# Shaping a minibinder for a bacterial ASCH domain protein

The starting design is a 92-residue minibinder that lays its third helix across an arginine-rich, mostly loop surface of the target, a bacterial ASCH domain-containing protein.

Target sequence: MMFARQLRARVRSGEITSSIRIWRSPRVRVGGRYPLLDGCIEVTRLEEIDLSDVTEAIAREGGFETLDALMETARHGRGERVFRVDFVFAPAAPDDAISDSDG

Starting binder: QLLELLEENGFNIDGDQIEIEYEGIYIILGYKKNGEYSFYVSDPEKLKNYDSVEKVLKKALKELKKAKENDSYPEYEAAYDKAEEELDKLLQ

The predicted pose of the binder on its target:
Amino acid sequence: MMFARQLRARVRSGEITSSIRIWRSPRVRVGGRYPLLDGCIEVTRLEEIDLSDVTEAIAREGGFETLDALMETARHGRGERVFRVDFVFAPAAPDDAISDSDG
Amino acid sequence: QLLELLEENGFNIDGDQIEIEYEGIYIILGYKKNGEYSFYVSDPEKLKNYDSVEKVLKKALKELKKAKENDSYPEYEAAYDKAEEELDKLLQ
Repeated sequence: MMFARQLRARVRSGEITSSIRIWRSPRVRVGGRYPLLDGCIEVTRLEEIDLSDVTEAIAREGGFETLDALMETARHGRGERVFRVDFVFAPAAPDDAISDSDG
Repeated sequence: QLLELLEENGFNIDGDQIEIEYEGIYIILGYKKNGEYSFYVSDPEKLKNYDSVEKVLKKALKELKKAKENDSYPEYEAAYDKAEEELDKLLQ
């Protein structure tokens, strides 16, 4: 799972904890961990919702100024299913970030 | 759950991976720690064209890796979109 560049710092800080995705099928799983900057996000919830449930407030929670801006980013393939992905950021240990991969 | 599944199947949990669900079949391609591919299918008996699916996902994984190197969200999502379209052709 990847984020638009302008959102990544706010995901890292914990300001953004959800994302709306329009996919053919899920591309993440609850408990999945996906690299972000110097750490990862962990998916805590994956929910399929109706497009009508995506409000301006939800778009702003995901870091978009408007619903239209969200939709311009989220619509990109043949996918028609709308997912809400909730997540938390987990930073790597400062001195041990690489040590998890040295084994 | 996903971490347990990845570890049980020898995936490098810090490595690149592609995850696709197709008609209730869960499919993951990624790397082991030694750099070899690891390929998991939840219901392999239900998956037609297993070897061709693996090849499609290997190509997609390379494209995802390139999109990450380019720091490009649109390229990342497009690689997934393309893989799903190719799987549709193989599995119909």

Along that helix, the binder's Tyr73 and Tyr76 rest on the target's first few residues, while Glu77, Asp81, Glu84 and Asp88 form salt bridges with the target's Arg21, Arg24 and Arg27. The binder's first helix, first strand and a loop add further contacts. All structures and binding effects described here are computed predictions, not measurements.

1. With Q17L and E84V in place, the binder is predicted to fall far short of the starting design. The binder's Gln17 has no stable contact, but Glu84 lies against target Arg24 and pairs with target Arg27. Valine cannot keep that salt bridge, which may be why no reliable bound arrangement emerges. The start remains the working design, the one to which new substitutions are applied.

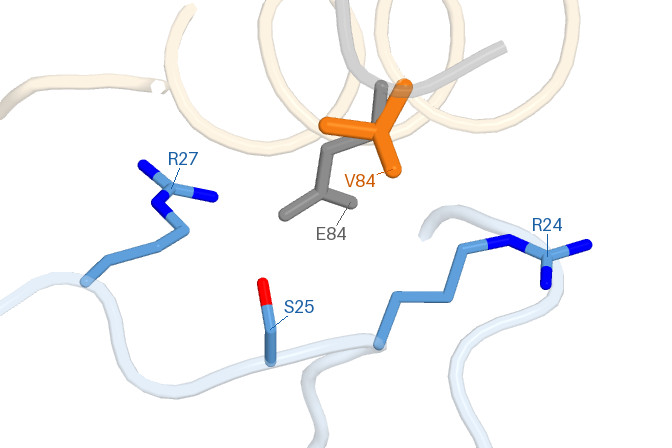
E84V beside target Arg24, Ser25 and Arg27, with the old side chain in gray, the new one in orange and target residues in blue. Only one of the repeated predictions is pictured each time, with dashes for its possible hydrogen bonds; the text counts only contacts that most of the models share.

2. Relative to the working design, E21G and D88V greatly weaken the predicted association. The binder's Glu21 has a backbone hydrogen bond with target Ser25, and its Asp88 pairs with target Arg24. The variant cannot be placed with confidence. Glycine may loosen the first strand, and valine removes a complementary charge, so either could be responsible.

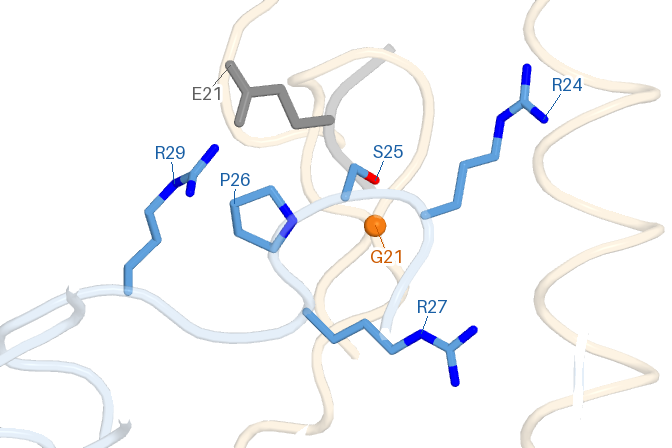
E21G, overlaid on the earlier pose, near target Arg24, Ser25 and Pro26.

3. Y73R and D88N appear to impair modelled binding severely. The binder's Tyr73 nestles among target Met2, Phe3, Ala4 and Thr73, a largely nonpolar patch that probably suits a ring better than a charged arginine. Asparagine at 88 also gives up the charge facing target Arg24. How this variant would sit is unclear.

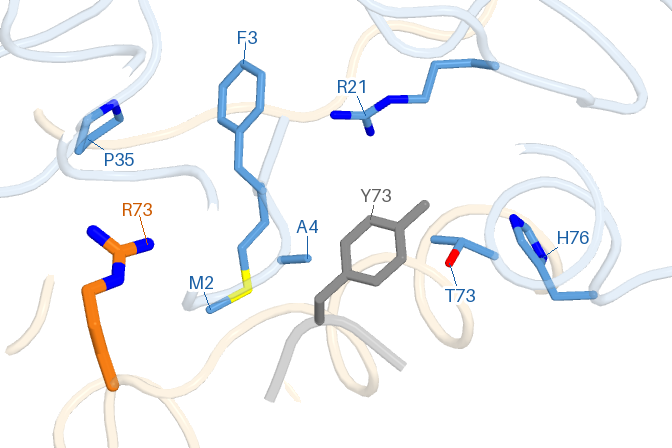
Y73R, overlaid on the earlier pose, among target Met2, Phe3, Ala4 and Thr73.

4. Carrying E19A and D71Q, the binder is expected to outbind the working design. Alanine loses Glu19's hydrogen bond and packing with target Tyr34, and Gln71 trades salt bridges to target Arg5 and Arg8 for a backbone hydrogen bond with Arg8. The binder shifts, bringing its Leu3 against target Arg29 and its Asp14 into a salt bridge with target Arg33. That new seating may outweigh the losses. Both substitutions join the working design.

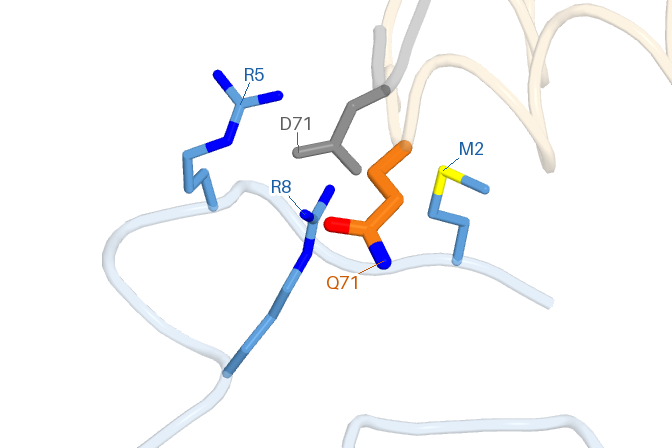
D71Q with target Met2, Arg5 and Arg8.

5. Compared with this new working design, S72L and E84Q sharply weaken the computed association. Leucine loses Ser72's faint contact with target Met2 and Arg8. Gln84 still lies against target Arg24 but has no salt bridge to Arg27. The binder moves, and its Asp14, Glu21 and Tyr22 lose contacts with target Arg33, Ser25 and Arg24, respectively. Since glutamine is nearly glutamate's shape, the missing charge is a plausible cause.

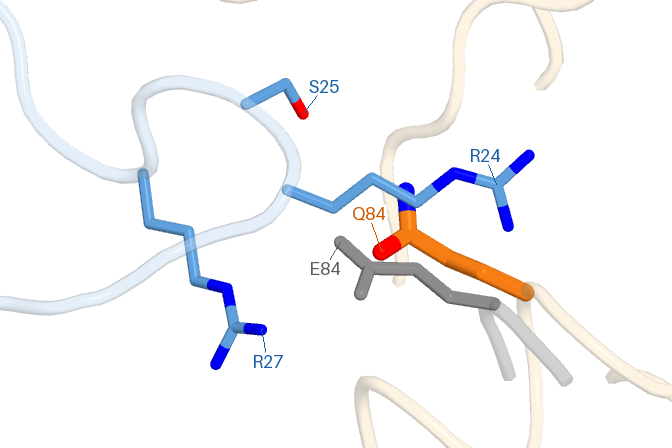
E84Q next to target Arg24, Ser25 and Arg27.

6. I13V and D81E appear to do heavy damage to predicted binding, leaving no dependable pose. The binder's Ile13 has a backbone hydrogen bond with target Arg29. Its Asp81 pairs with target Arg27, hydrogen-bonds to His76 and fits against His76 and Gly77. Glutamate keeps the charge but may be too long for this spot, though the valine could also contribute.

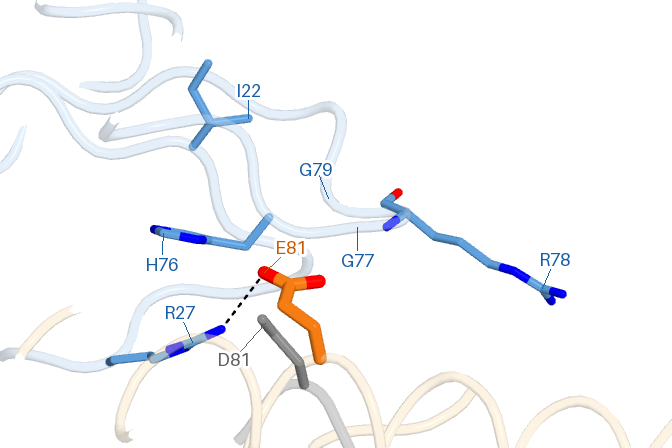
D81E amid target Arg27, His76, Gly77 and Arg78.

7. With Q17Y and D81Q, the binder is predicted to underperform the working design by a wide margin, and its placement is uncertain. The binder's Gln17 only grazes target Arg29, so the likelier cause is position 81, where glutamine adds length beside target His76 and removes the charge that meets target Arg27.

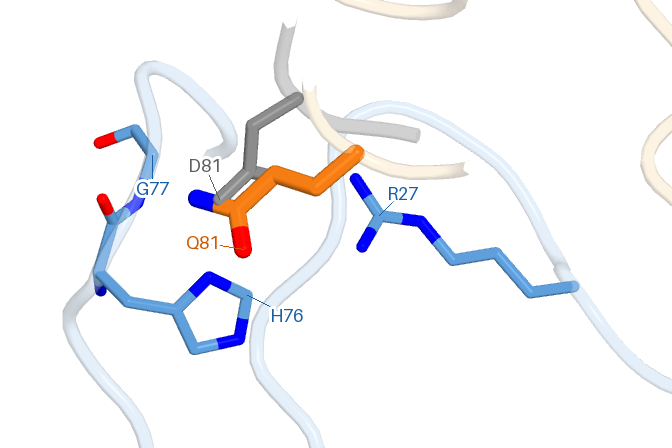
D81Q, superimposed on the earlier pose, with target Arg27, His76 and Gly77.

8. Relative to the working design, A19R and E84L make the modelled association much weaker, with no convincing complex. The binder's Ala19 has no lasting contact, whereas leucine at 84 forfeits the salt bridge to target Arg27. Both substitutions also make the binder less negative, which probably suits this basic surface poorly.

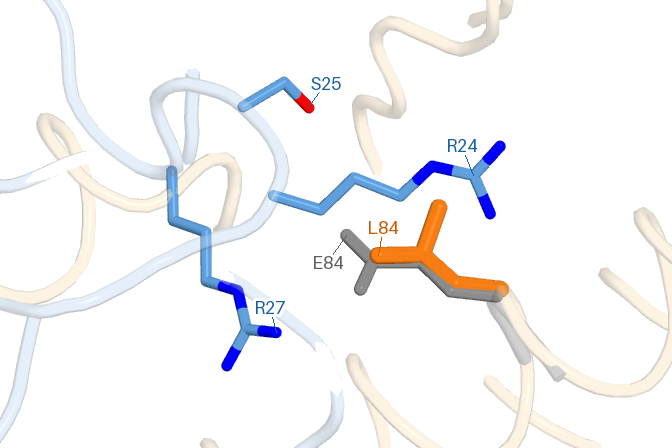
E84L, superimposed on the earlier pose, near target Arg24, Ser25 and Arg27.

9. Q17E and E85R appear to impair predicted binding. The binder's Glu17 turns a glancing contact with target Arg29 into a salt bridge. Its Arg85 still touches target Arg78, but puts a like charge where Glu85 forms a salt bridge. The pose shifts, separating binder Tyr22 from target Arg24 and binder Tyr76 from target Met1. The new ion pair seemingly cannot cover these losses.

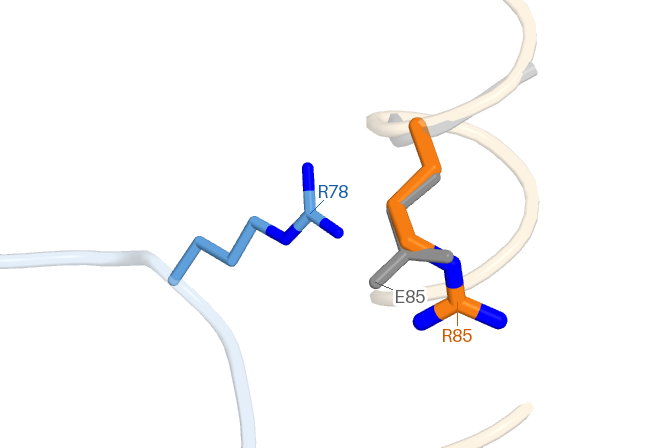
E85R beside target Arg78.

10. With N12L and S72E in place, the binder is expected to bind far less well than the working design, and it has no trustworthy pose. Its Asn12 makes no regular contact and its Ser72 only brushes target Met2 and Arg8, so the contacts do not explain the drop.

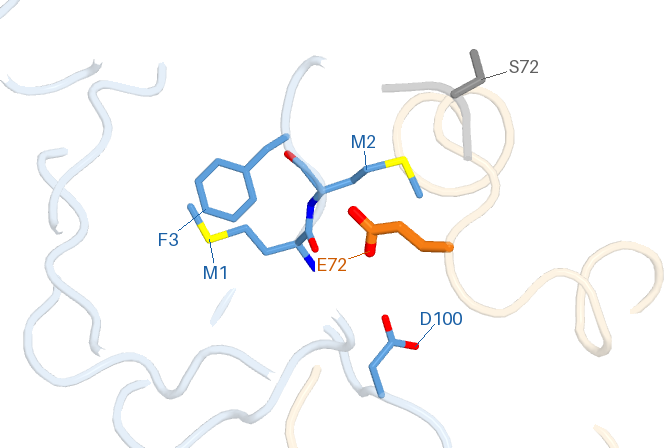
S72E, laid over the earlier pose, with target Met1, Met2, Phe3 and Asp100.

11. Against the working design, Y80L and E85P greatly weaken the predicted association and leave the docking unresolved. The binder's Tyr80 rests on target Arg27, and leucine lacks its flat ring. Proline at 85 removes the charge that pairs with target Arg78 and may also distort the main binding helix.

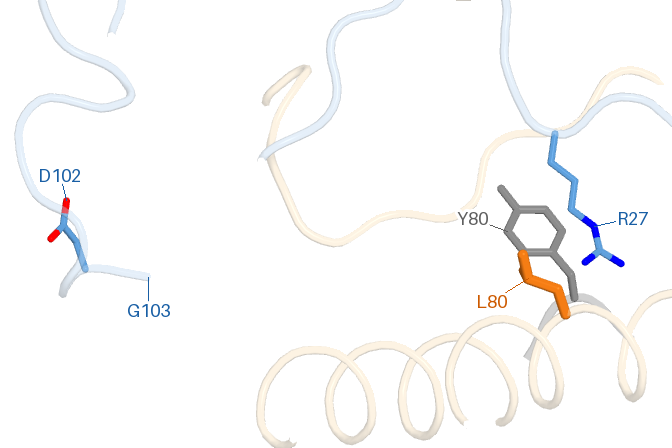
Y80L near target Arg27, Asp102 and Gly103.

12. E23D and E84Y appear to reduce computed binding drastically, and no clear bound position emerges. The binder's Glu23 hardly reaches target Arg24, while tyrosine at 84 cannot form the salt bridge to target Arg27. Valine, glutamine, leucine and tyrosine at 84 all accompany large losses, which suggests the acid matters, although each comes with a second substitution.

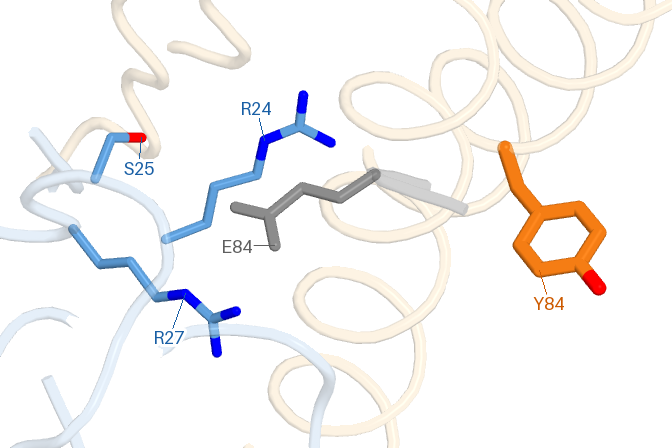
E84Y, laid over the earlier pose, beside target Arg24, Ser25 and Arg27.

13. With D16N and E21P, the binder is predicted to underperform the working design. Asparagine removes a like-charge approach between binder Asp16 and target Asp100, and binder Leu2 gains contact with target Arg29. However, Pro21 merely leans on target Ser25, without Glu21's backbone hydrogen bond. Proline has no backbone NH and fits strands poorly, which may outweigh those gains.

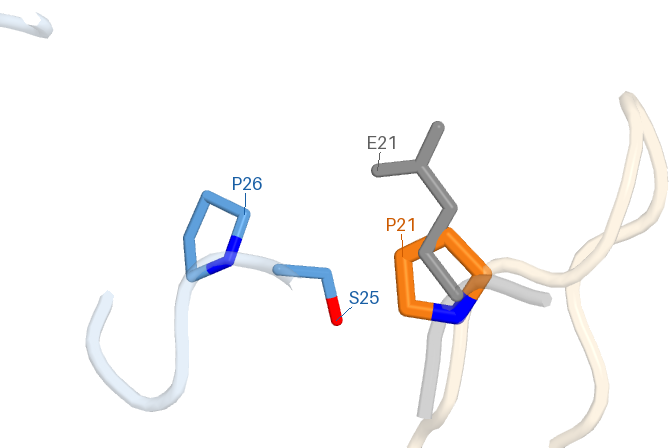
E21P with target Ser25 and Pro26.

14. Relative to the working design, K68R and N70R weaken the modelled association severely, giving no reliable placement. The binder's Lys68 and Asn70 only skim target Met2 and Arg5, respectively, so lost contacts explain little. Repulsion from an added positive charge near target Arg5 is one possibility.

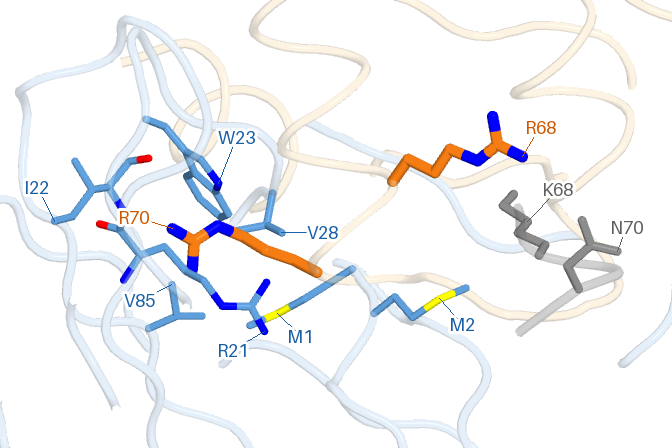
K68R and N70R, overlaid on the earlier pose, with target residues including Met1, Met2, Arg21 and Trp23.

15. I13L and Y22W appear to improve predicted binding. The binder's Leu13 keeps the backbone hydrogen bond with target Arg29 and now packs against that residue too. Its Trp22 makes less contact with target Arg24 than tyrosine does. The added packing is a reasonable explanation, but neither substitution is tested alone. Both enter the working design.

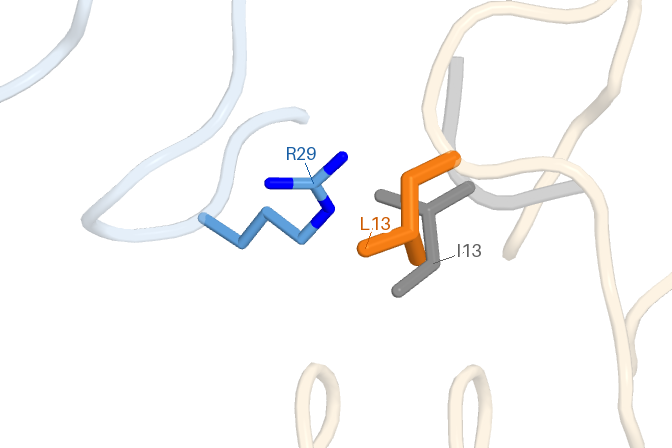
I13L beside target Arg29.

16. With K68L and E77H in place, the binder is expected to trail far behind the updated working design, with no well-defined pose. Its Lys68 scarcely meets target Met2, but Glu77 is a hub, with salt bridges to target Arg21 and Arg27, hydrogen bonds to target Trp23 and His76, and a backbone hydrogen bond with Arg27. Histidine, lacking the negative charge, is unlikely to sustain that network.

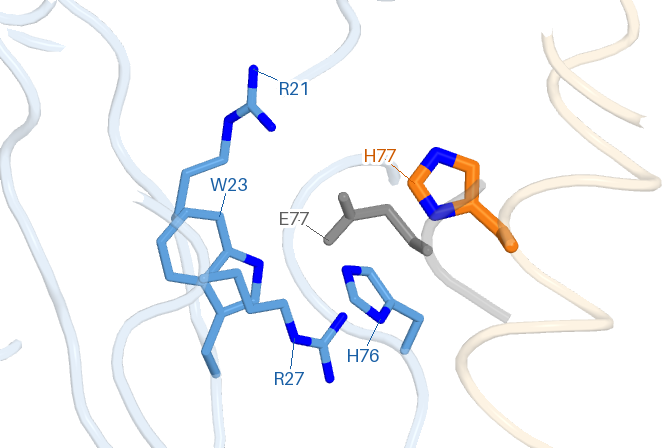
E77H, overlaid on the earlier pose, among target Arg21, Trp23, Arg27 and His76.

The best overall is design 15, which carries I13L, E19A, Y22W and D71Q. It has a confidently modelled interface and is predicted to bind far better than the start.

Final binder: QLLELLEENGFNLDGDQIAIEWEGIYIILGYKKNGEYSFYVSDPEKLKNYDSVEKVLKKALKELKKAKENQSYPEYEAAYDKAEEELDKLLQ

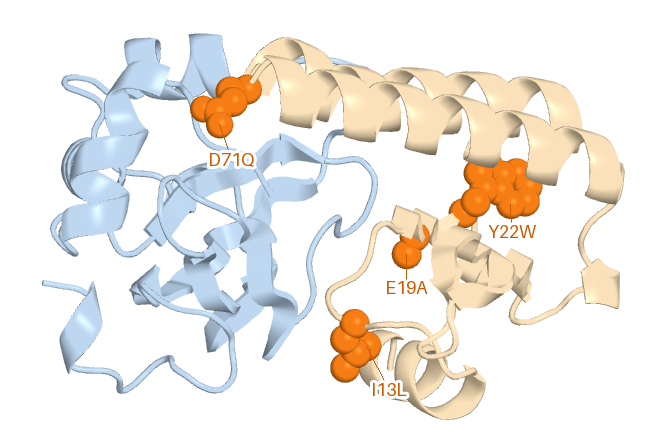
The final complex, with the target in pale blue, the binder in pale orange and side chains that differ from the start as orange spheres.

For this target, the predictions favor an intact helix that presents acids to the arginines. On the binder, that means Glu77 facing target Arg21 and Arg27, a short Asp81 beside target Arg27 and His76, Glu84 between target Arg24 and Arg27, Glu85 at target Arg78, and Asp88 at target Arg24. Aromatic rings complete the face, with binder Tyr73 and Tyr76 on the target's nonpolar N-terminus and Tyr80 on target Arg27. Because the substitutions come in pairs, these individual preferences are inferences.

Beyond that helix, the predictions favor a residue at binder position 21 that preserves the backbone hydrogen bond with target Ser25, and nonpolar packing around target Arg29, supplied here by binder Leu3, Leu6 and Leu13. They argue against neutralizing the helix's contact acids, lengthening Asp81, replacing the rings at 73 and 80, adding arginines near this already positive surface, or putting proline into the binding helix or strand.